A binder for this site on KdgF, a pectin degradation protein from Bacteroides, has to cover aromatic and methionine side chains scattered over strands and loops while accommodating the polar and charged groups between them. Burying greasy surface is generally favorable, but stripping water from a polar group is costly unless it finds a new partner. All structures and binding effects here were computed, and none was measured.

Target sequence: MCIFELYNYKRNNQNIEFMKTCSEKFIFESNKEWEPAGEGVTRQIMGYDGQVMLVKVKFTQGAQGYAHAHYHTQTTYVASGKFEFTVDGETRVVEAGDGIYIAPDVEHGCKCLEAGVLIDCFSPMRADFIGK

Starting minibinder, 73 residues: MTYWESLSRRERGQALFFLVAAAMDGEEGRELLRNYIRFLLEEDGVPASEMEEYLNEQQKKVFRAALAEVLAN

This is the structural model for those sequences.
């Protein structure tokens, strides 16, 4: 059960909010829409709680995951396609079956060479992805 | 029975883990965490040390920053 009541501190308790603290137990791809995540990039959240989040990210050929950093530890698995990945200034080509580890606050980005799917795992969860 | 007493250990952990993660993300999350801490302290009488028992050292740093703001205001 992943819903809990948030009580805002008020004298009369009128600002009770319900927050979803985790995903459903089973997430079926066919039942979820792909959310925009940049030009030529879409994503689906495939499960989470406050400690971990799994995200599927689909790229068209030529699409870019522009360079950025975040405090979340990330691992990425290449489910299909081919990508040029840059992590901390080092660039390598990765393809289906390969993995990438990105430490907290390390700058990284990618370019999709052949259309495909990345599976990103974050710890803690990407709270900025919830509700978008 | 208080709100906190009505939660299982798992539910307490899930709430705190979520709010700490939200607080790391930005000001909206920090406000949510502060409000939760304030409610537990003032309405339910839950000491901060009991809340901290659920958190690892990294989570405690985020929690303590929010707690300090609650106690200052």
């Amino acid at each position: 059960m992943c819903i809990f009541e948030l009580y805002n501190y008020k004298r009369n308790n009128q600002n009770i909010e319900f927050m979803k603290t985790c995903s459903e137990k089973f997430i079926f791809e066919s039942n979820k829409e792909w959310e925009p995540a940049g030009e030529g990039v879409t994503r689906q959240i495939m499960g989470y709680d406050g400690q971990v989040m799994l995200v599927k990210v689909k790229f068209t050929q030529g699409a870019q995951g522009y360079a950025h950093a975040h405090y979340h530890t990330q691992t990425t698995y290449v489910a299909s396609g081919k990508f040029e990945f840059t992590v901390d200034g080092e660039t390598r080509v990765v393809e289906a079956g390969d993995g990438i580890y990105i430490a907290p606050d390390v700058e990284h980005g990618c370019k999709c060479l052949e259309a495909g799917v990345l599976i990103d795992c974050f710890s803690p969860m990407r709270a900025d992805f919830i509700g978008k | 029975m208080t709100y906190w007493e009505s939660l299982s250990r798992r539910e307490r952990g899930q709430a705190l883990f979520f709010l700490v993660a939200a607080a790391m993300d930005g000001e909206e999350g920090r406000e949510l965490l502060r409000n939760y801490i304030r409610f537990l302290l003032e309405e339910d009488g839950v000491p901060a040390s009991e809340m901290e028992e659920y958190l690892n050292e990294q989570q405690k740093k985020v929690f303590r920053a929010a707690l300090a703001e609650v106690l200052a205001n």

## Trial 1: A15I+F17S

Computed binding went down with A15I+F17S. In the binder's first helix, Ala15 had rested against target Phe4, and Phe17 against target Gly50 and Gln51. The variant could not be placed reliably, so crowding by isoleucine and lost coverage with serine were only possible explanations.

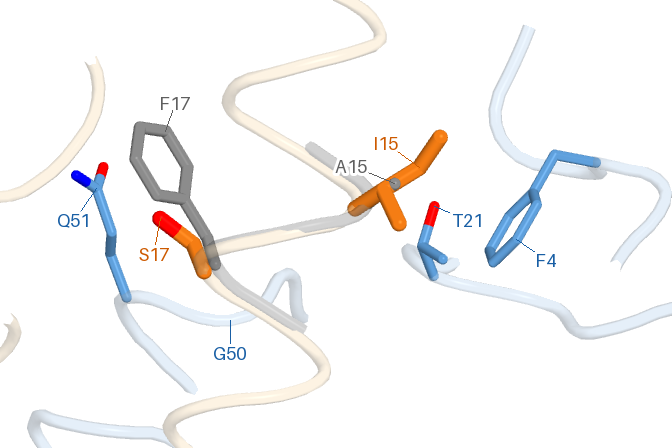
A15I+F17S near target Phe4, Thr21, Gly50 and Gln51, with old side chains gray, new ones orange and target residues blue. Only one of the repeated predictions is pictured each time, with dashes for its possible hydrogen bonds; the discussion ignores those that don't recur across predictions.

## Trial 2: L19D+M24Q

L19D+M24Q was predicted to weaken binding. Binder Leu19 had covered target Phe4, while binder Met24 lay against target Tyr71 and Pro124. No dependable complex emerged, but both mutations put polar groups where greasy side chains had met rings, which probably made burial more costly.

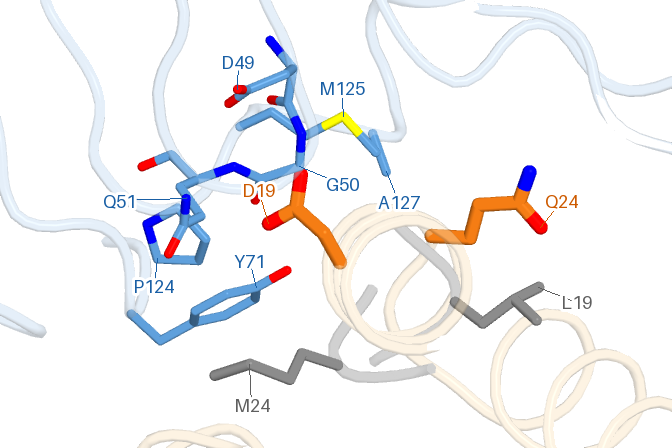
L19D+M24Q laid onto the parent's pose, with target residues including Tyr71, Pro124 and Met125.

## Trial 3: A21H+Y36I

A21H+Y36I came out behind in the prediction. Binder Ala21 had fitted against target Gly50 and Met125, and Tyr36, on the binder's second helix, against target Phe4 and Leu6. Histidine may have been too bulky, or isoleucine a poor substitute for a ring; the new geometry was uncertain.

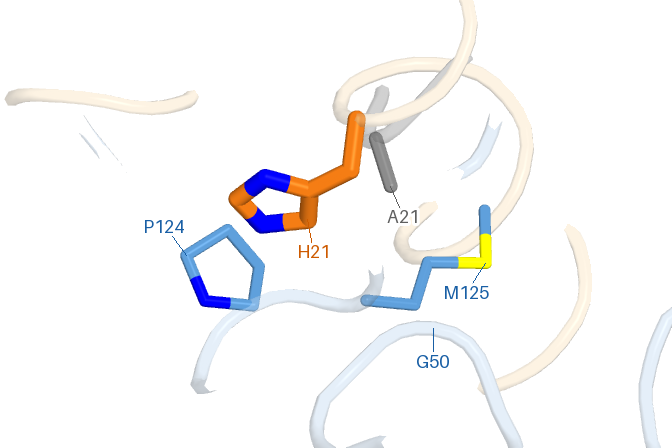
A21H beside target Gly50, Pro124 and Met125.

## Trial 4: F18N+D25A

F18N+D25A was expected to hurt binding. Binder Phe18 had spanned target Met19, Thr21 and Met125, and binder Asp25 had sat near the like charge of target Asp128. The variant's contacts were unresolved, but losing the ring plausibly outweighed any relief from removing the charge.

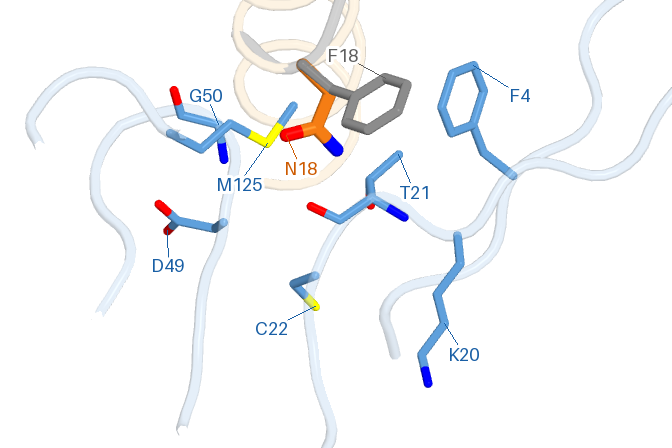
F18N laid onto the parent's pose, with target residues including Thr21 and Met125.

## Trial 5: A15V+N35L

A15V+N35L left computed binding about level. Binder Val15 kept alanine's contact with target Phe4, and binder position 35 merely went from grazing target Asn8 to grazing Lys10. Elsewhere, binder Tyr3 let go of target Glu5 and Tyr7, and binder Asp25 of target Asp128, without an evident net cost. The starting design remained the parent sequence.

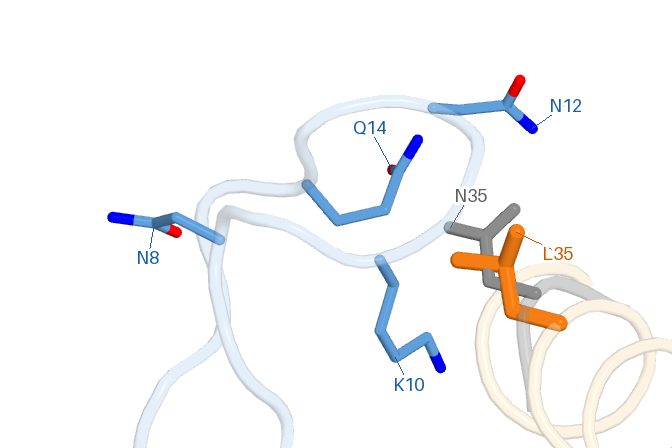
N35L near target Asn8, Lys10, Asn12 and Gln14.

## Trial 6: Q14M+F18I

With Q14M+F18I, computed binding went down. Binder Gln14 had only brushed target Met1, Thr21 and Cys22, so replacing the well-packed binder Phe18 was the likelier cause. Isoleucine is hydrophobic but lacks a broad, flat face, although no trustworthy structure was available to test that explanation.

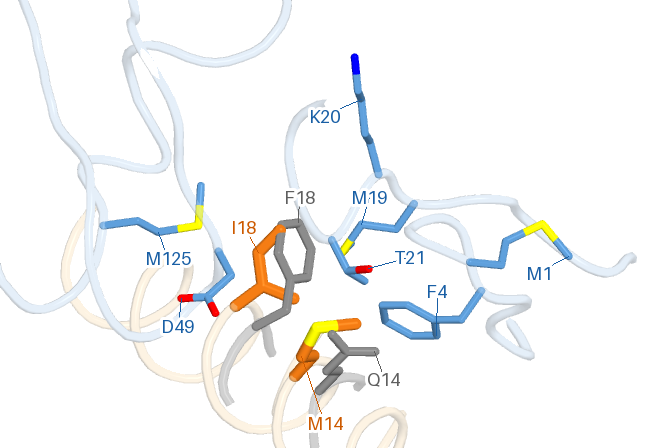
Q14M+F18I with target residues including Met1, Met19, Thr21 and Met125.

## Trial 7: F17Q+D25N+R34Q

F17Q+D25N+R34Q was predicted to strengthen binding. Binder Gln17 gave up phenylalanine's contact with target Gly50 but hydrogen-bonded to target Gln51. Binder Asn25 stayed against target Ala127 and Asp128 without the charge repulsion, though a backbone hydrogen bond to target Tyr71 disappeared. Binder position 34 made no lasting contact either way. The new hydrogen bond and the neutral amide were both plausible contributors, and all three mutations entered the parent sequence.

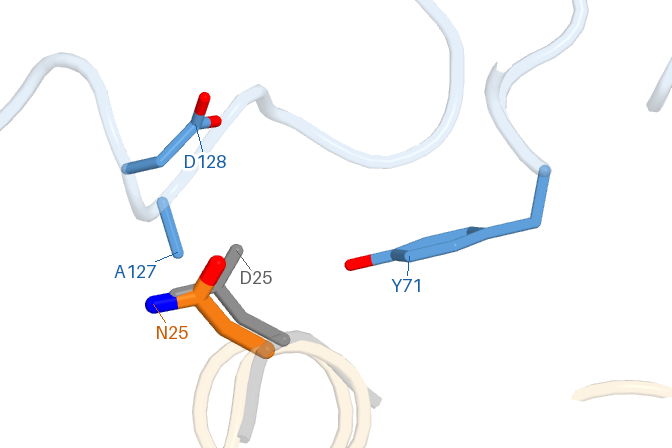
D25N beside target Tyr71, Ala127 and Asp128.

## Trial 8: E11D+Q17M

E11D+Q17M came out far behind the new parent sequence in the prediction. Binder Glu11 had no stable partner, whereas binder Gln17 had a hydrogen bond to target Gln51 that methionine would be unlikely to reproduce. That suggested a cause, though the variant's placement was unreliable.

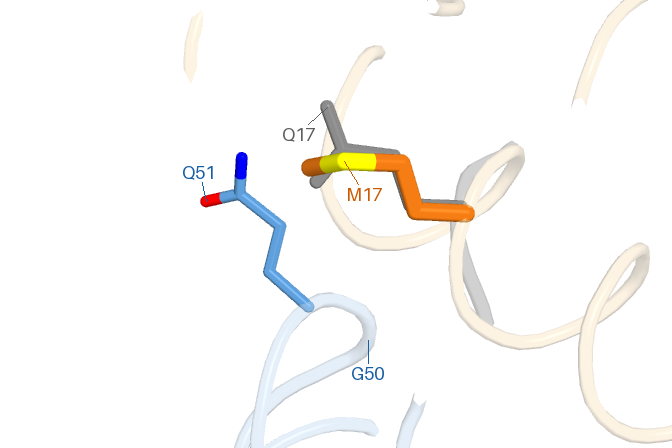
Q17M beside target Gly50 and Gln51.

## Trial 9: E11W+L19F+N35I

The prediction for E11W+L19F+N35I was weaker binding. In the parent sequence, Leu19 now rested on target Leu6, Asn35 skimmed target Asn8 and Tyr9, and Glu11 had no steady contact. The added bulk may have fitted poorly, but no reliable complex showed where.

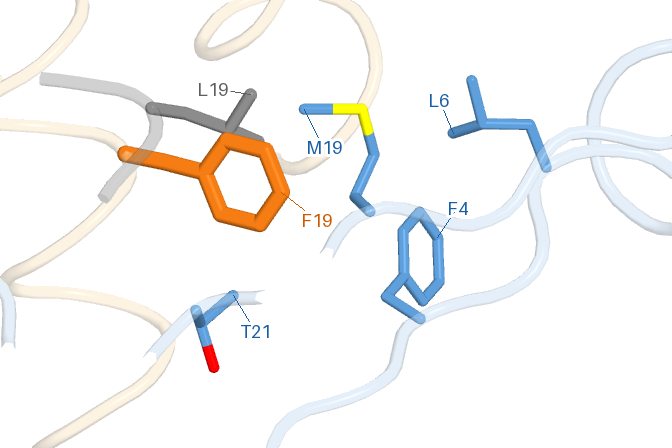
L19F near target Phe4, Leu6, Met19 and Thr21.

## Trial 10: F18T+E42D

F18T+E42D sent computed binding down sharply. Binder Glu42 had only grazed target Tyr9, while binder Phe18 had bridged target Met19 and Met125. Threonine was probably too small and polar to do the same, although the bound arrangement remained uncertain.

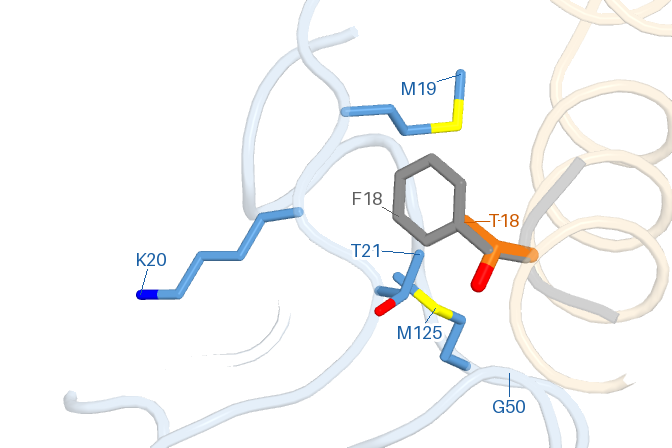
F18T with target residues including Met19, Thr21 and Met125.

## Trial 11: L32S+R38Y+E42Q

L32S+R38Y+E42Q, all on the binder's second helix, was expected to hurt. Leu32 had covered target Met19, whereas the binder's Arg38 and Glu42 had scarcely reached target Tyr9. With no convincing model of the variant, lost hydrophobic cover over the methionine was a tentative explanation.

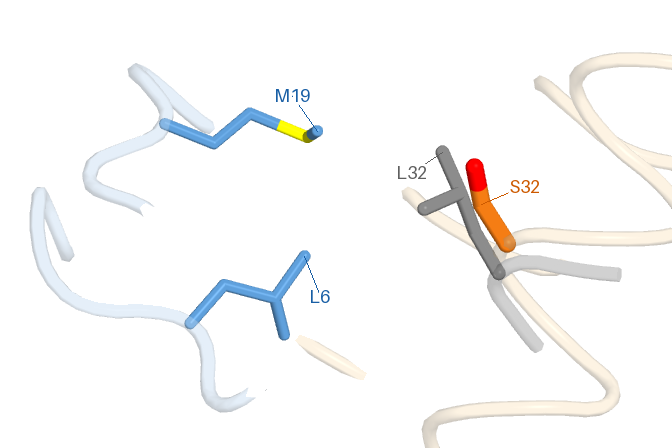
L32S near target Leu6 and Met19.

## Trial 12: A22I+Q34R

Computed binding went up substantially with A22I+Q34R. Binder Ala22 had hardly reached target Ala127; the larger isoleucine settled against target Lys132, whose long side chain offers hydrocarbon surface despite its charged tip. Binder Phe39 also gained contact with target Gln14. The binder's restored Arg34 had no steady partner, making Ile22 the likelier contributor, though it was not tested alone. Both mutations were carried forward.

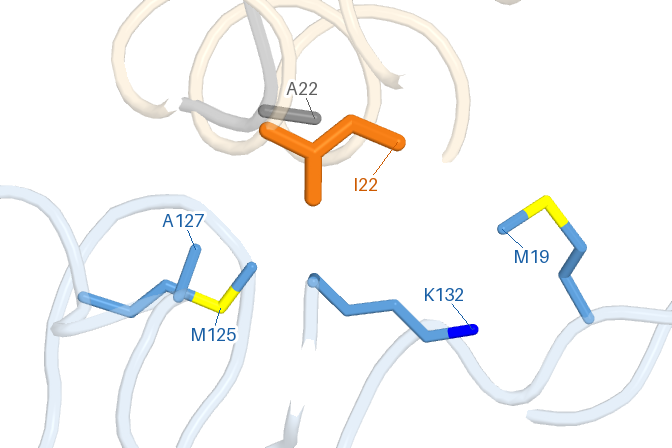
A22I among target Met19, Met125, Ala127 and Lys132.

## Trial 13: F18S+M24L+F39N

F18S+M24L+F39N was predicted to weaken binding greatly. Binder Ser18 kept only target Thr21, losing Met19, Met125 and Lys132. Binder Leu24 held target Tyr71 but traded Pro124 for His72. Where binder Phe39 had met target Tyr7, Asn8 and Gln14, asparagine just brushed Tyr9. The binder's Tyr3 and Ala21 lost contacts too. Gains elsewhere, including hydrogen bonds from binder Asn25 to the target backbone, apparently could not repay the lost packing.

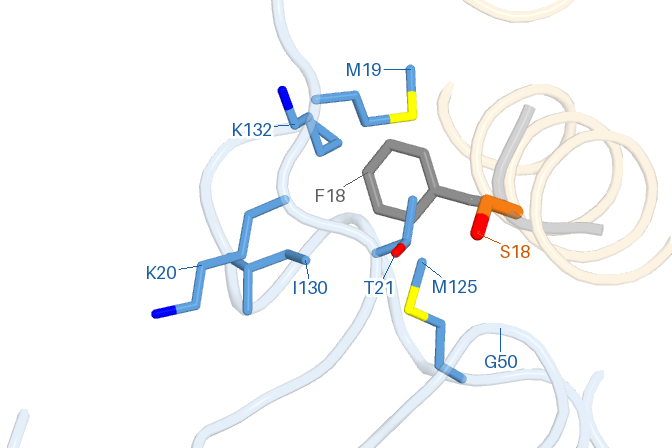
F18S with target residues including Met19, Thr21, Met125 and Lys132.

## Trial 14: F18D+N35M+R38K

The prediction put F18D+N35M+R38K far behind. Binder Asn35 had hydrogen-bonded to the backbone of target Tyr9, and binder Arg38 had leaned on that residue. The new contacts could not be established, but replacing binder Phe18 with a carboxylate beside two methionines seemed especially costly.

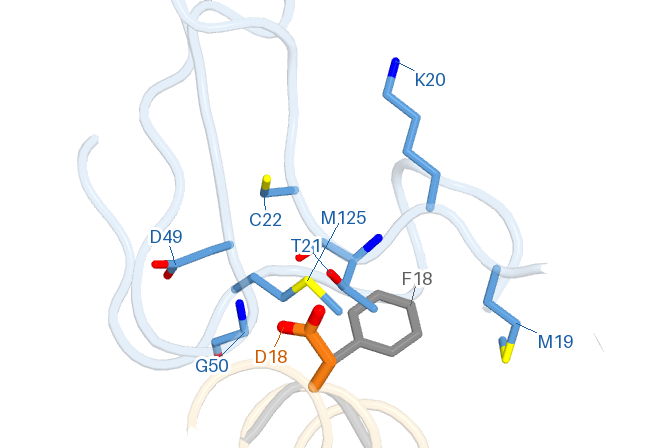
F18D laid onto the parent's pose, with target residues including Met19, Thr21 and Met125.

## Trial 15: Y3F+F18N+N25G

Y3F+F18N+N25G was expected to hurt badly. Tyr3, in a binder loop, had touched target Tyr7 and hydrogen-bonded to the backbone of target Glu5. The binder lost that tyrosine's hydroxyl, the Phe18 ring, and the side chain facing target Ala127 and Asp128. Glycine can also loosen a helix. Without a reliable structure, these effects could not be separated.

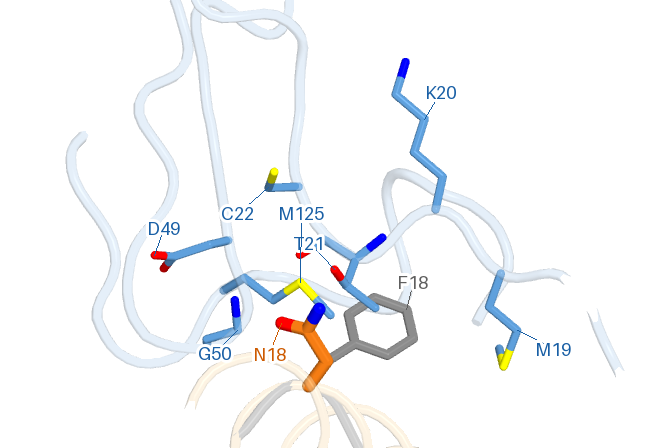
F18N overlaid on the parent's pose, with target residues including Met19, Thr21 and Met125.

## Trial 16: Q17H+Y36F

Q17H+Y36F came out ahead in the prediction. Binder His17 kept the hydrogen bond to target Gln51 and regained contact with target Gly50, seemingly combining phenylalanine's flat surface with glutamine's polarity. Binder Phe36 stayed on target Leu6 without the hydroxyl, and binder Asn35 gained a hydrogen bond to target Asn8. Neither mutation was isolated, and both joined the parent sequence.

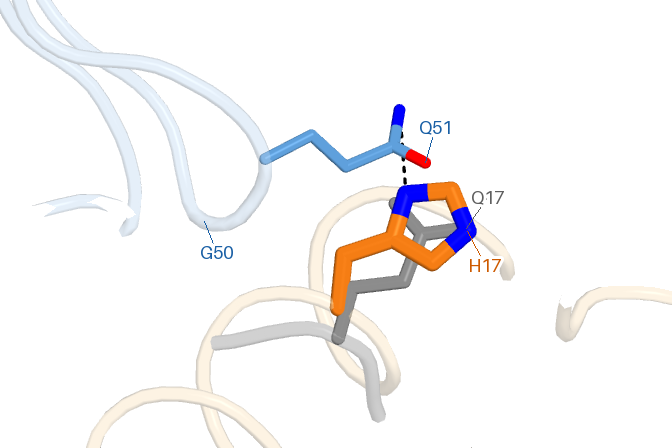
Q17H beside target Gly50 and Gln51.

## Trial 17: H17S+M24A

With H17S+M24A, computed binding went down steeply. Binder Ser17 retained target Gly50 but lost Gln51, and binder Ala24 retained target Tyr71 but lost Pro124. The binder's Tyr3, Ala21 and Leu32 also shed contacts, suggesting that shortening these side chains disturbed the wider fit.

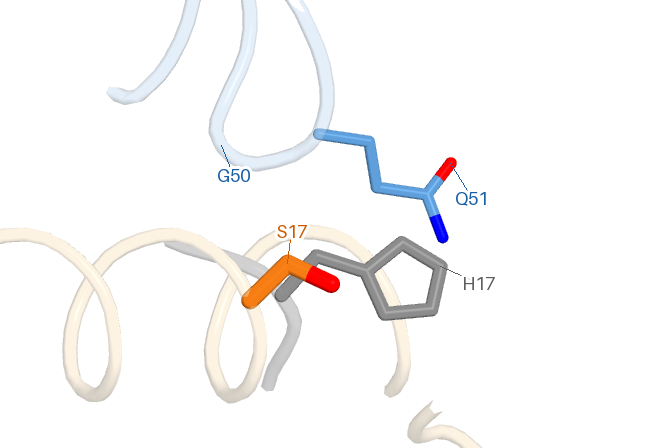
H17S beside target Gly50 and Gln51.

## Trial 18: A21K+F39K

A21K+F39K was predicted to weaken binding severely. Binder Ala21 had sat close against target Gly50 and Met125, and binder Phe39 against target Tyr7 and Tyr9. The variant had no dependable placement, but lysine plausibly crowded the first site and sacrificed aromatic packing at the second.

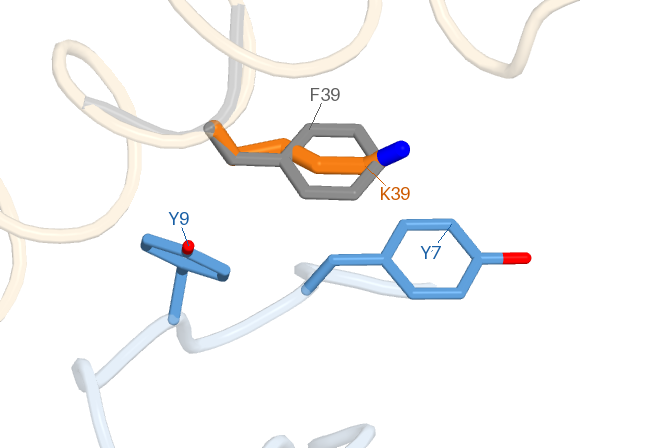
F39K laid onto the parent's pose beside target Tyr7 and Tyr9.

## What this target wants

The best design came from trial 16 and finished far ahead of the start in the prediction, with the net mutations F17H+A22I+D25N+Y36F.

Final sequence: MTYWESLSRRERGQALHFLVAIAMNGEEGRELLRNFIRFLLEEDGVPASEMEEYLNEQQKKVFRAALAEVLAN

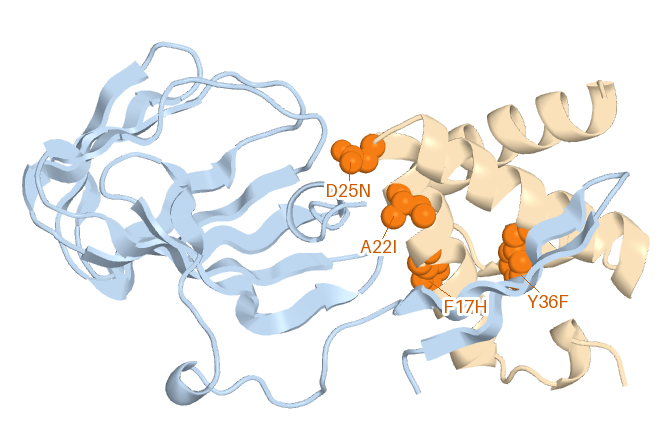
The final complex, with the target pale blue, the binder pale orange and side chains that differ from the start as orange spheres.

The predictions favored a first helix built around Phe18, covering target Met19, Thr21, Met125 and Lys132. Every variant lacking it fell behind, although each carried other mutations and no other aromatic was tried. Around it, the preferred binder had a hydrogen-bonding ring at 17 for target Gly50 and Gln51, a small residue at 21, a branched hydrophobe at 22 for target Lys132, methionine at 24 for target Tyr71 and Pro124, and a neutral amide at 25 beside target Asp128.

Along the target's strands, the predictions favored hydrophobic cover: binder Leu19 and Phe36 on target Leu6, binder Leu32 on target Met19, and binder Tyr3 and Phe39 on target Tyr7. With the caveat that mutations were always combined, they argued against charges at binder positions 18, 19, 21 and 39, and against short side chains at 17, 18, 24 and 32.